Changes to a minibinder against a DNA methylase

The binder covers an exposed β-strand of this DNA methylase, a neighbouring hydrophobic patch and several loops. Its 73 residues supply one strand that pairs with the target's and two helices that lie alongside. All structures and outcomes here come from computation, with nothing measured.

Target sequence: MSSGKGMGGHQSHASRTTTWLTPPAILRALGDFDLDPCGYPGWPTATRMICLPDDGLAADWAGRVWLNPPYGLAQWAWLAKLAAHGHGTALIFARTETRGFVNEVWGKADALFFLHGRIHFHRPGGERAQANAGAPSVLVAYGPQDVAVLAECSLAGTFIQLNRARRAAA

Starting binder: KKKKKTTVFSIDIDDEQVEKFAKKIRKVFKKYRKKFEDDEDEGEDDDEEYEKYEAQLMKEIEKVAEELEKEIQ

A model of the two together, with the target as the first chain:
Amino acid sequence: MSSGKGMGGHQSHASRTTTWLTPPAILRALGDFDLDPCGYPGWPTATRMICLPDDGLAADWAGRVWLNPPYGLAQWAWLAKLAAHGHGTALIFARTETRGFVNEVWGKADALFFLHGRIHFHRPGGERAQANAGAPSVLVAYGPQDVAVLAECSLAGTFIQLNRARRAAA
Amino acid sequence: KKKKKTTVFSIDIDDEQVEKFAKKIRKVFKKYRKKFEDDEDEGEDDDEEYEKYEAQLMKEIEKVAEELEKEIQ
Repeated sequence: MSSGKGMGGHQSHASRTTTWLTPPAILRALGDFDLDPCGYPGWPTATRMICLPDDGLAADWAGRVWLNPPYGLAQWAWLAKLAAHGHGTALIFARTETRGFVNEVWGKADALFFLHGRIHFHRPGGERAQANAGAPSVLVAYGPQDVAVLAECSLAGTFIQLNRARRAAA
Repeated sequence: KKKKKTTVFSIDIDDEQVEKFAKKIRKVFKKYRKKFEDDEDEGEDDDEEYEKYEAQLMKEIEKVAEELEKEIQ
């Protein structure tokens, strides 16, 4: 019965679309965001929200981006776009050994913030979900403003700044 | 200043250091992987066991970050 709870993504019972809404306390600690390209109607996270059926991954991004991407392999395309955009913060599970995490986070991010404690996402009706998969959650910052916000925020966790000499075009 | 915040690390990193960091972190997560997968799904003590293992995991991650911070700087 470890499906959906293992580090490394062994199993997932969330094969259908499962919507896990960003905890408001996390957003309050990180300040205002201009765009949530993967938003949910009625759960405000940013000034501009792109929600299905519009495709936030295909859209142009501007301003400070908040990203709570779809769980699973699809998330890495979203993080790749956030990294290229260079101004924003993502909330994902700390599956730090996966190829996607190595490529898009260890290889591109400017800071990580490993959150202490289990994160209780919300369901679309506003009630708190049951405890999530067993991996810790991590905030991932791209760009200097988002790094500074994580360094100064009131959340409990471990902050790691990644200073890159050669960040620009490959 | 009364607020005690999270431990902070600053690491100068390039492609080689990314791989080194990833390998070290992978070993840390491998050590705890089974505990997260087996114990967190069951029992009345799930949250307490999770928090205990998480605390140990975070200490190990912080140790790796500290070592890399010193090696580069």

The first design made the change p.Ile13Leu in the binder's strand, where isoleucine lay against target Leu162 and Arg164. As far as predicted binding went, it was neutral. Leucine kept Leu162, lost Arg164 and added a backbone hydrogen bond to target Ala165, perhaps an even trade. The starting binder remained the running best.

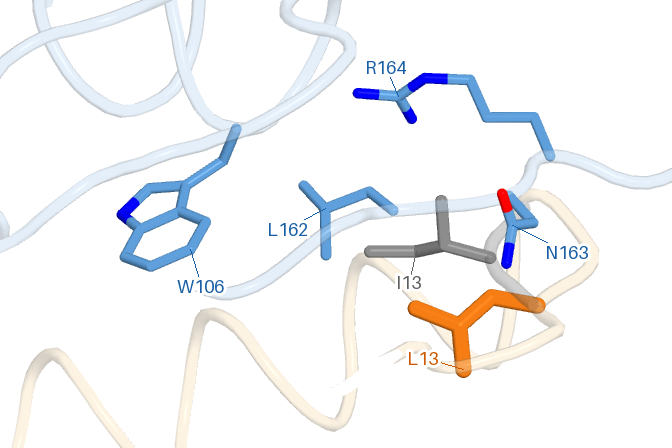
The p.Ile13Leu change near target Leu162 and Arg164, with the old side chain gray, the new one orange and target residues blue. The close-ups each come from a single predicted structure, whose polar contacts are dashed; the description keeps to bonds found in a majority of the models.

Next came p.Lys3Met and p.Glu19Asn. Binder Lys3, in the N-terminal loop, grazed target Ser154, while Glu19 in the first helix had no regular partner. The pair did not move predicted binding and was dropped. Neither new side chain settled against the target, which probably explains why.

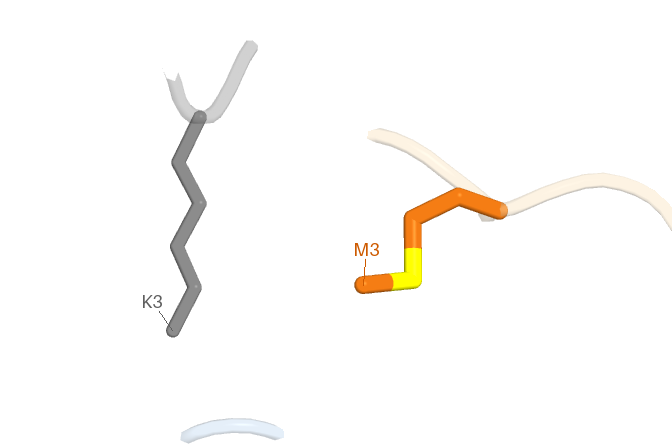
The p.Lys3Met change, with the old binder overlaid on the new pose and no target residue close enough to draw.

Another design combined p.Phe9Thr and p.Tyr32Val. Binder Phe9 rested on target Thr158 and Ile160 within the paired strand; Tyr32 made no lasting contact. In silico, the changes lowered affinity, and they were discarded. The binder could not be placed reliably, so loss of the Phe9 ring is only a plausible cause.

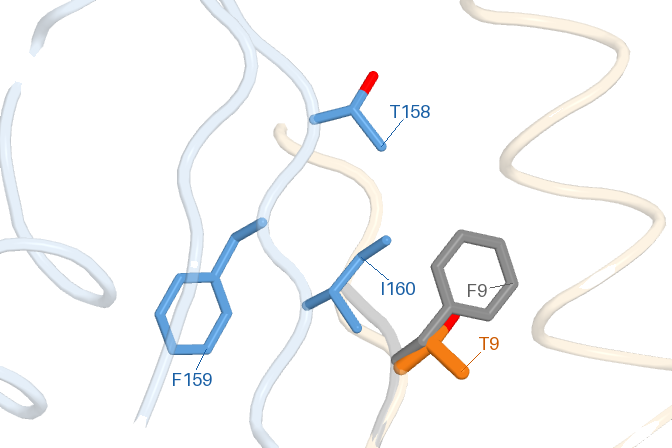
The p.Phe9Thr change beside target Thr158, Phe159 and Ile160.

The changes p.Arg33Met and p.Glu37Ser replaced two first-helix residues that lacked stable target contacts. Computed binding was unaltered, and neither was kept. Met33 reached target Ala135 while Ser37 stayed free, apparently too small a difference to matter.

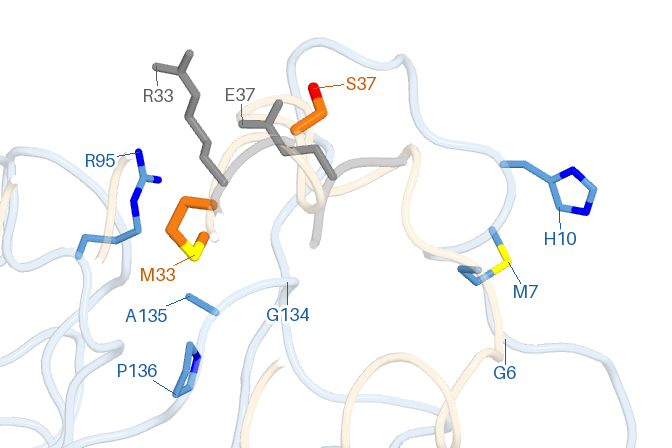
The p.Arg33Met and p.Glu37Ser changes near target Arg95, Gly134, Ala135 and Pro136.

Back on the strand, p.Val8Arg came with p.Ile11Leu. Binder Val8 touched target Phe159, and Ile11 made only backbone bonds, to target Gln161 and Asn163. For predicted binding the pair was beneficial, and this design became the running best. Arg8 still lay on Phe159 but also hydrogen-bonded to the backbone of target Ala151 and Cys153, as its long stem and polar tip allow. Leu11 added contact with target Ile160. Either change, or both, could account for the gain.

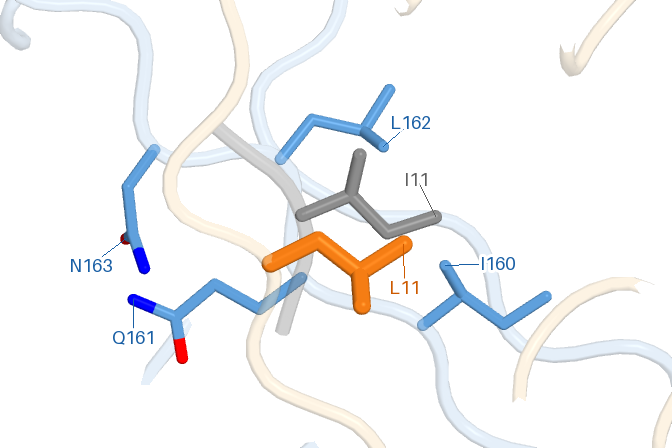
The p.Ile11Leu change alongside target Ile160 to Asn163.

The next design carried p.Ile25Trp and p.Glu40Ala in the first helix. Ile25 sat against target Thr96 and Trp106, while Glu40 skimmed target Ala133 and Gly134. Together they impaired modelled binding and were set aside. Trp25 contacted target Trp106 and Ile160, and Ala40 remained peripheral, but binder Thr6 and Arg8 each lost a hydrogen bond. The bulky indole may have disturbed the seating of the strand.

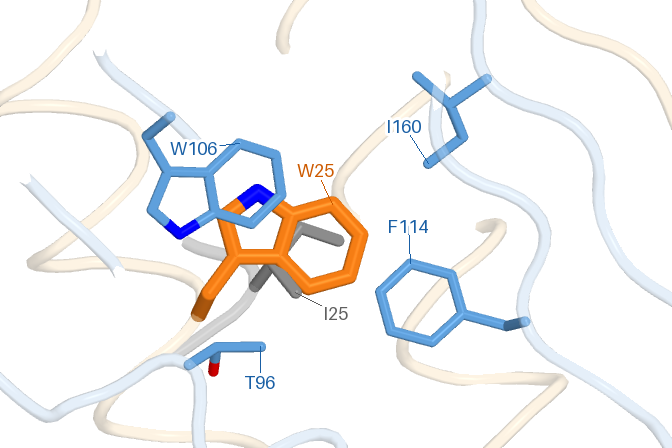
The p.Ile25Trp change among target Thr96, Trp106, Phe114 and Ile160.

Then p.Thr7Lys was paired with p.Glu54Ser. Binder Thr7 made backbone bonds to target Gly157 and Phe159; Glu54, in the second helix, leaned on target His116 and Gly117 and bonded to the latter's backbone. Predicted affinity rose, and both changes entered the running best. Lys7 kept the Phe159 pairing. Ser54 kept the Gly117 bond and added one to His116, as did binder Glu51. A short hydroxyl side chain may fit more closely against this loop, although its contribution was not isolated.

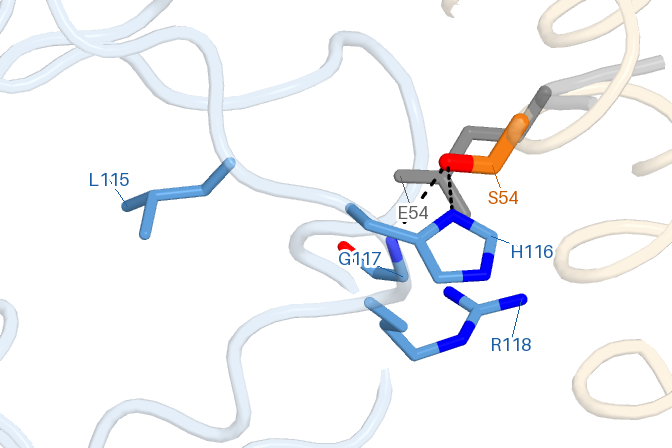
The p.Glu54Ser change facing target Leu115 to Arg118.

A further design introduced p.Asp12Asn and p.Ser54Gln. Binder Asp12 hydrogen-bonded to target Asn163, and Ser54 to target His116 and Gly117. The computed result was weaker binding, so the running best stood. Asn12 preserved its bond. Gln54 bonded to the target backbone, but neither it nor Glu51 bonded to His116, consistent with a longer side chain spoiling that arrangement.

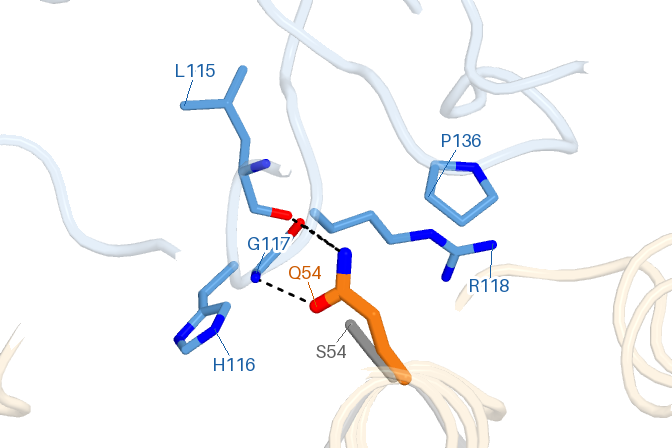
The p.Ser54Gln change near target His116 and Gly117, with the old binder overlaid on the new pose.

On its own, p.Lys7Gln replaced a residue that held target Phe159 through the backbone alone. In terms of predicted binding it was neutral, and lysine stayed. Gln7 paired with target Gly157 as well as Phe159, again through the main chain, which suggests that this side chain matters little.

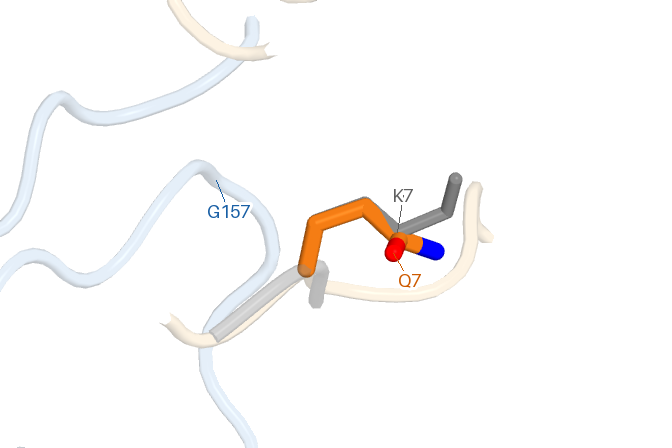
The p.Lys7Gln change beside target Gly157.

In the second helix, p.Glu51His accompanied p.Leu57Lys. Glu51 bonded to target His116, and Leu57 covered target Pro136. This design greatly impaired predicted binding and was dropped. His51 retained a backbone-mediated bond to His116, but Ser54 lost its own bond there, and Lys57 only brushed Pro136. Placing a charge at a nonpolar contact probably compounded the disruption around the target histidine.

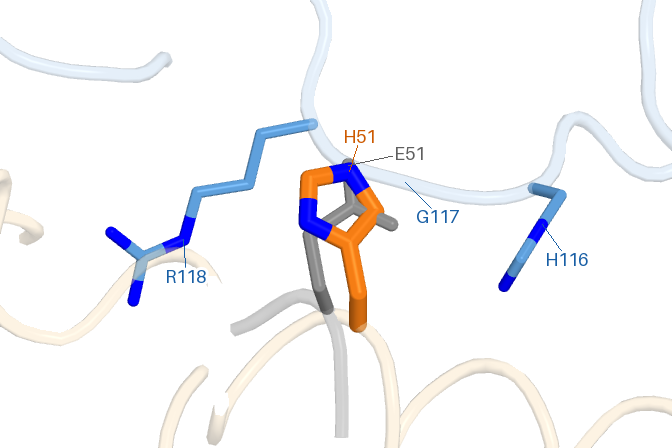
The p.Glu51His change near target His116, Gly117 and Arg118.

The changes p.Leu11Pro and p.Asp46Asn followed. Binder Leu11 touched target Ile160 and paired with Gln161 and Asn163, while Asp46 formed a salt bridge with target Arg118. In silico, affinity fell sharply, and neither was retained. The binder shifted, position 11 lost its backbone pairing, and the salt bridge disappeared. Proline lacks an amide hydrogen and fits poorly in a strand, making it the likelier culprit, though the lost charge may have contributed.

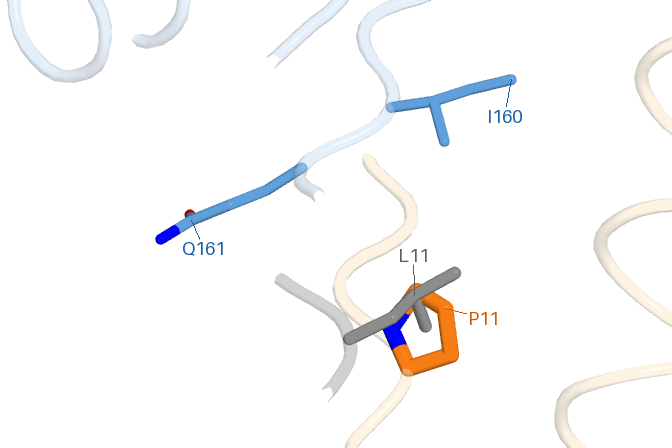
The p.Leu11Pro change beside target Ile160 and Gln161.

Another design joined p.Leu11Met to p.Glu51Arg, replacing the binder's partners for target Ile160 and His116 respectively. Binding was computed to be weaker, leaving the running best unchanged. Met11 kept the backbone pairing but missed Ile160. Arg51 found no consistent partner, and Ser54 again let go of His116. Either site could explain the decline.

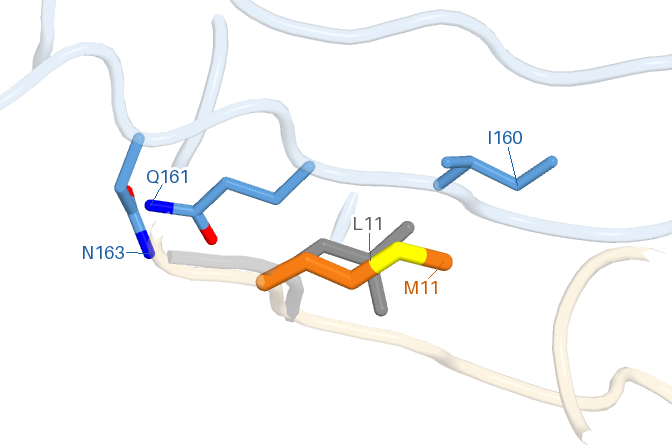
The p.Leu11Met change near target Ile160, Gln161 and Asn163.

The single change p.Glu51Pro replaced the same glutamate that bonded to target His116. For modelled binding it was detrimental, and it was not kept. Pro51 made no persistent contact, and binder Ser54 lost both its hydrogen bonds. Position 51 thus mattered on its own, although proline may have distorted the helix as well as removing the carboxylate.

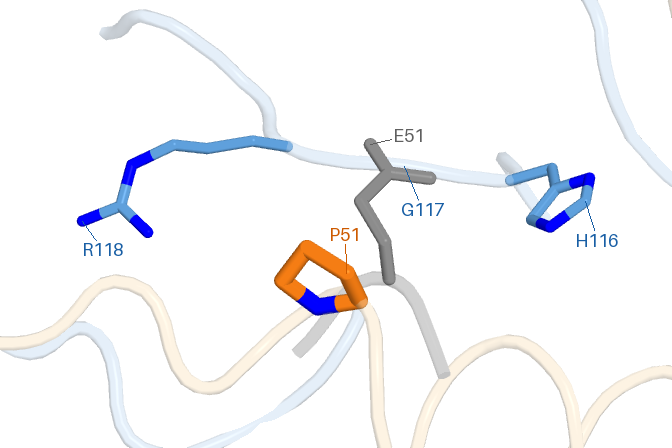
The p.Glu51Pro change facing target His116, Gly117 and Arg118.

In the N-terminal loop, p.Lys3Phe replaced a lysine with no settled target contact. It improved predicted binding and joined the running best. Phe3 lay against target His116, Ala156 and Gly157. Methionine had found no such seat in an earlier background, so the flat, rigid ring may suit this surface better than a flexible hydrophobic chain.

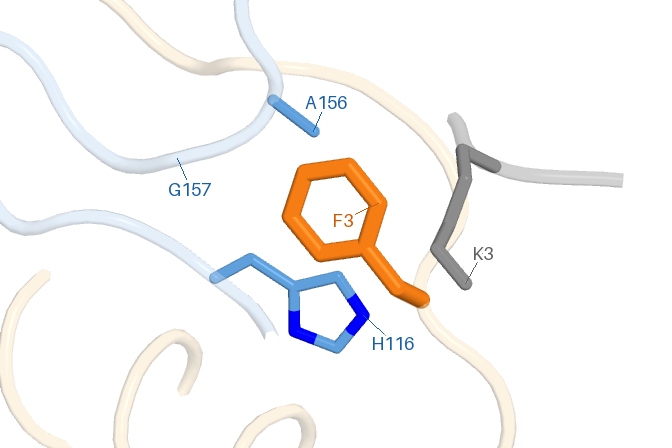
The p.Lys3Phe change near target His116, Ala156 and Gly157, with the old binder overlaid on the new pose.

Next were p.Ser10Val and p.Val18Leu. Binder Ser10 hydrogen-bonded to target Asn163, and Val18 in the first helix met target Trp106. Expected affinity was about the same, and neither change was carried forward. Val10 exchanged the bond for contact with target Gln161; Leu18 kept Trp106 and reached target Leu162. Binder Ile25 and Met58 lost some packing, so gains and losses may have cancelled.

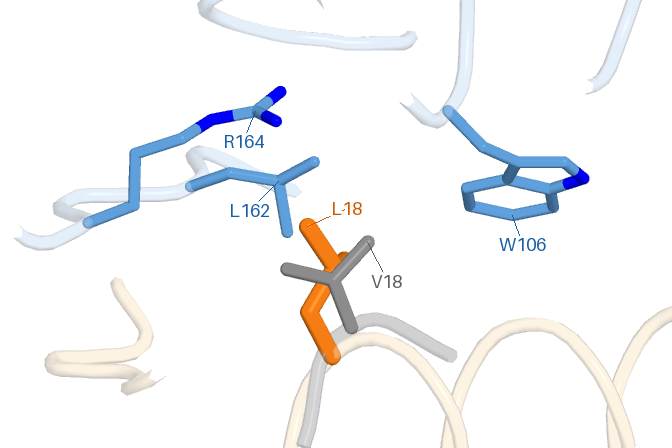
The p.Val18Leu change among target Trp106, Leu162 and Arg164.

The changes p.Phe21Met and p.Ile61Leu altered one residue in each helix. Phe21 rested on target Trp106 and Ile160, and Ile61 on target Phe114 and Thr158. The computation gave weaker binding, and both were discarded. Met21 kept the same partners, Leu61 lost Thr158, and binder Phe3 came away from the target. Altered shapes may have loosened the hydrophobic fit, but the local contacts do not explain the release of Phe3.

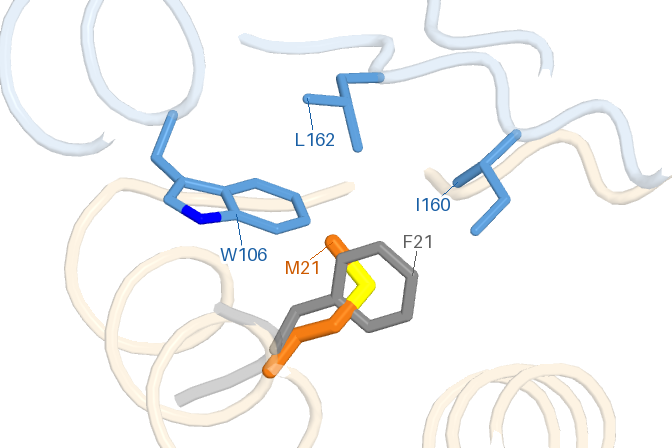
The p.Phe21Met change among target Trp106, Ile160 and Leu162.

The best design overall carried p.Lys3Phe, p.Thr7Lys, p.Val8Arg, p.Ile11Leu and p.Glu54Ser. It was predicted to bind far better than the start, with a confidently modelled interface.

Final binder: KKFKKTKRFSLDIDDEQVEKFAKKIRKVFKKYRKKFEDDEDEGEDDDEEYEKYSAQLMKEIEKVAEELEKEIQ

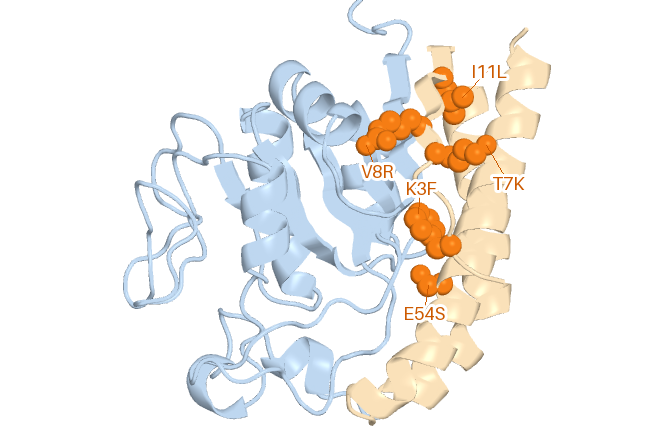
The whole final complex, with the target pale blue, the binder pale orange and side chains that differ from the start as orange spheres.

For this target, the predictions favor an unbroken strand at binder positions 7 to 13, paired with target Gly157 to Ala165. Along it they favor an arginine at 8 that reaches the target backbone, an aromatic ring at 9 and leucine at 11 against target Ile160. In the helices, they favor keeping nonpolar Phe21 and Ile25 on target Trp106, Leu57 on target Pro136 and Ile61 on target Phe114. Target His116 appears best served by glutamate at binder position 51, a small hydrogen-bonding residue at 54 and phenylalanine at 3.

The substitutions tried at binder positions 10, 13, 18, 19, 33 and 37 were tolerated. The predictions argue against proline at 11 or 51, tryptophan at 25, a longer side chain at 54 and a positive charge at 57, though of these only proline at 51 was tested alone.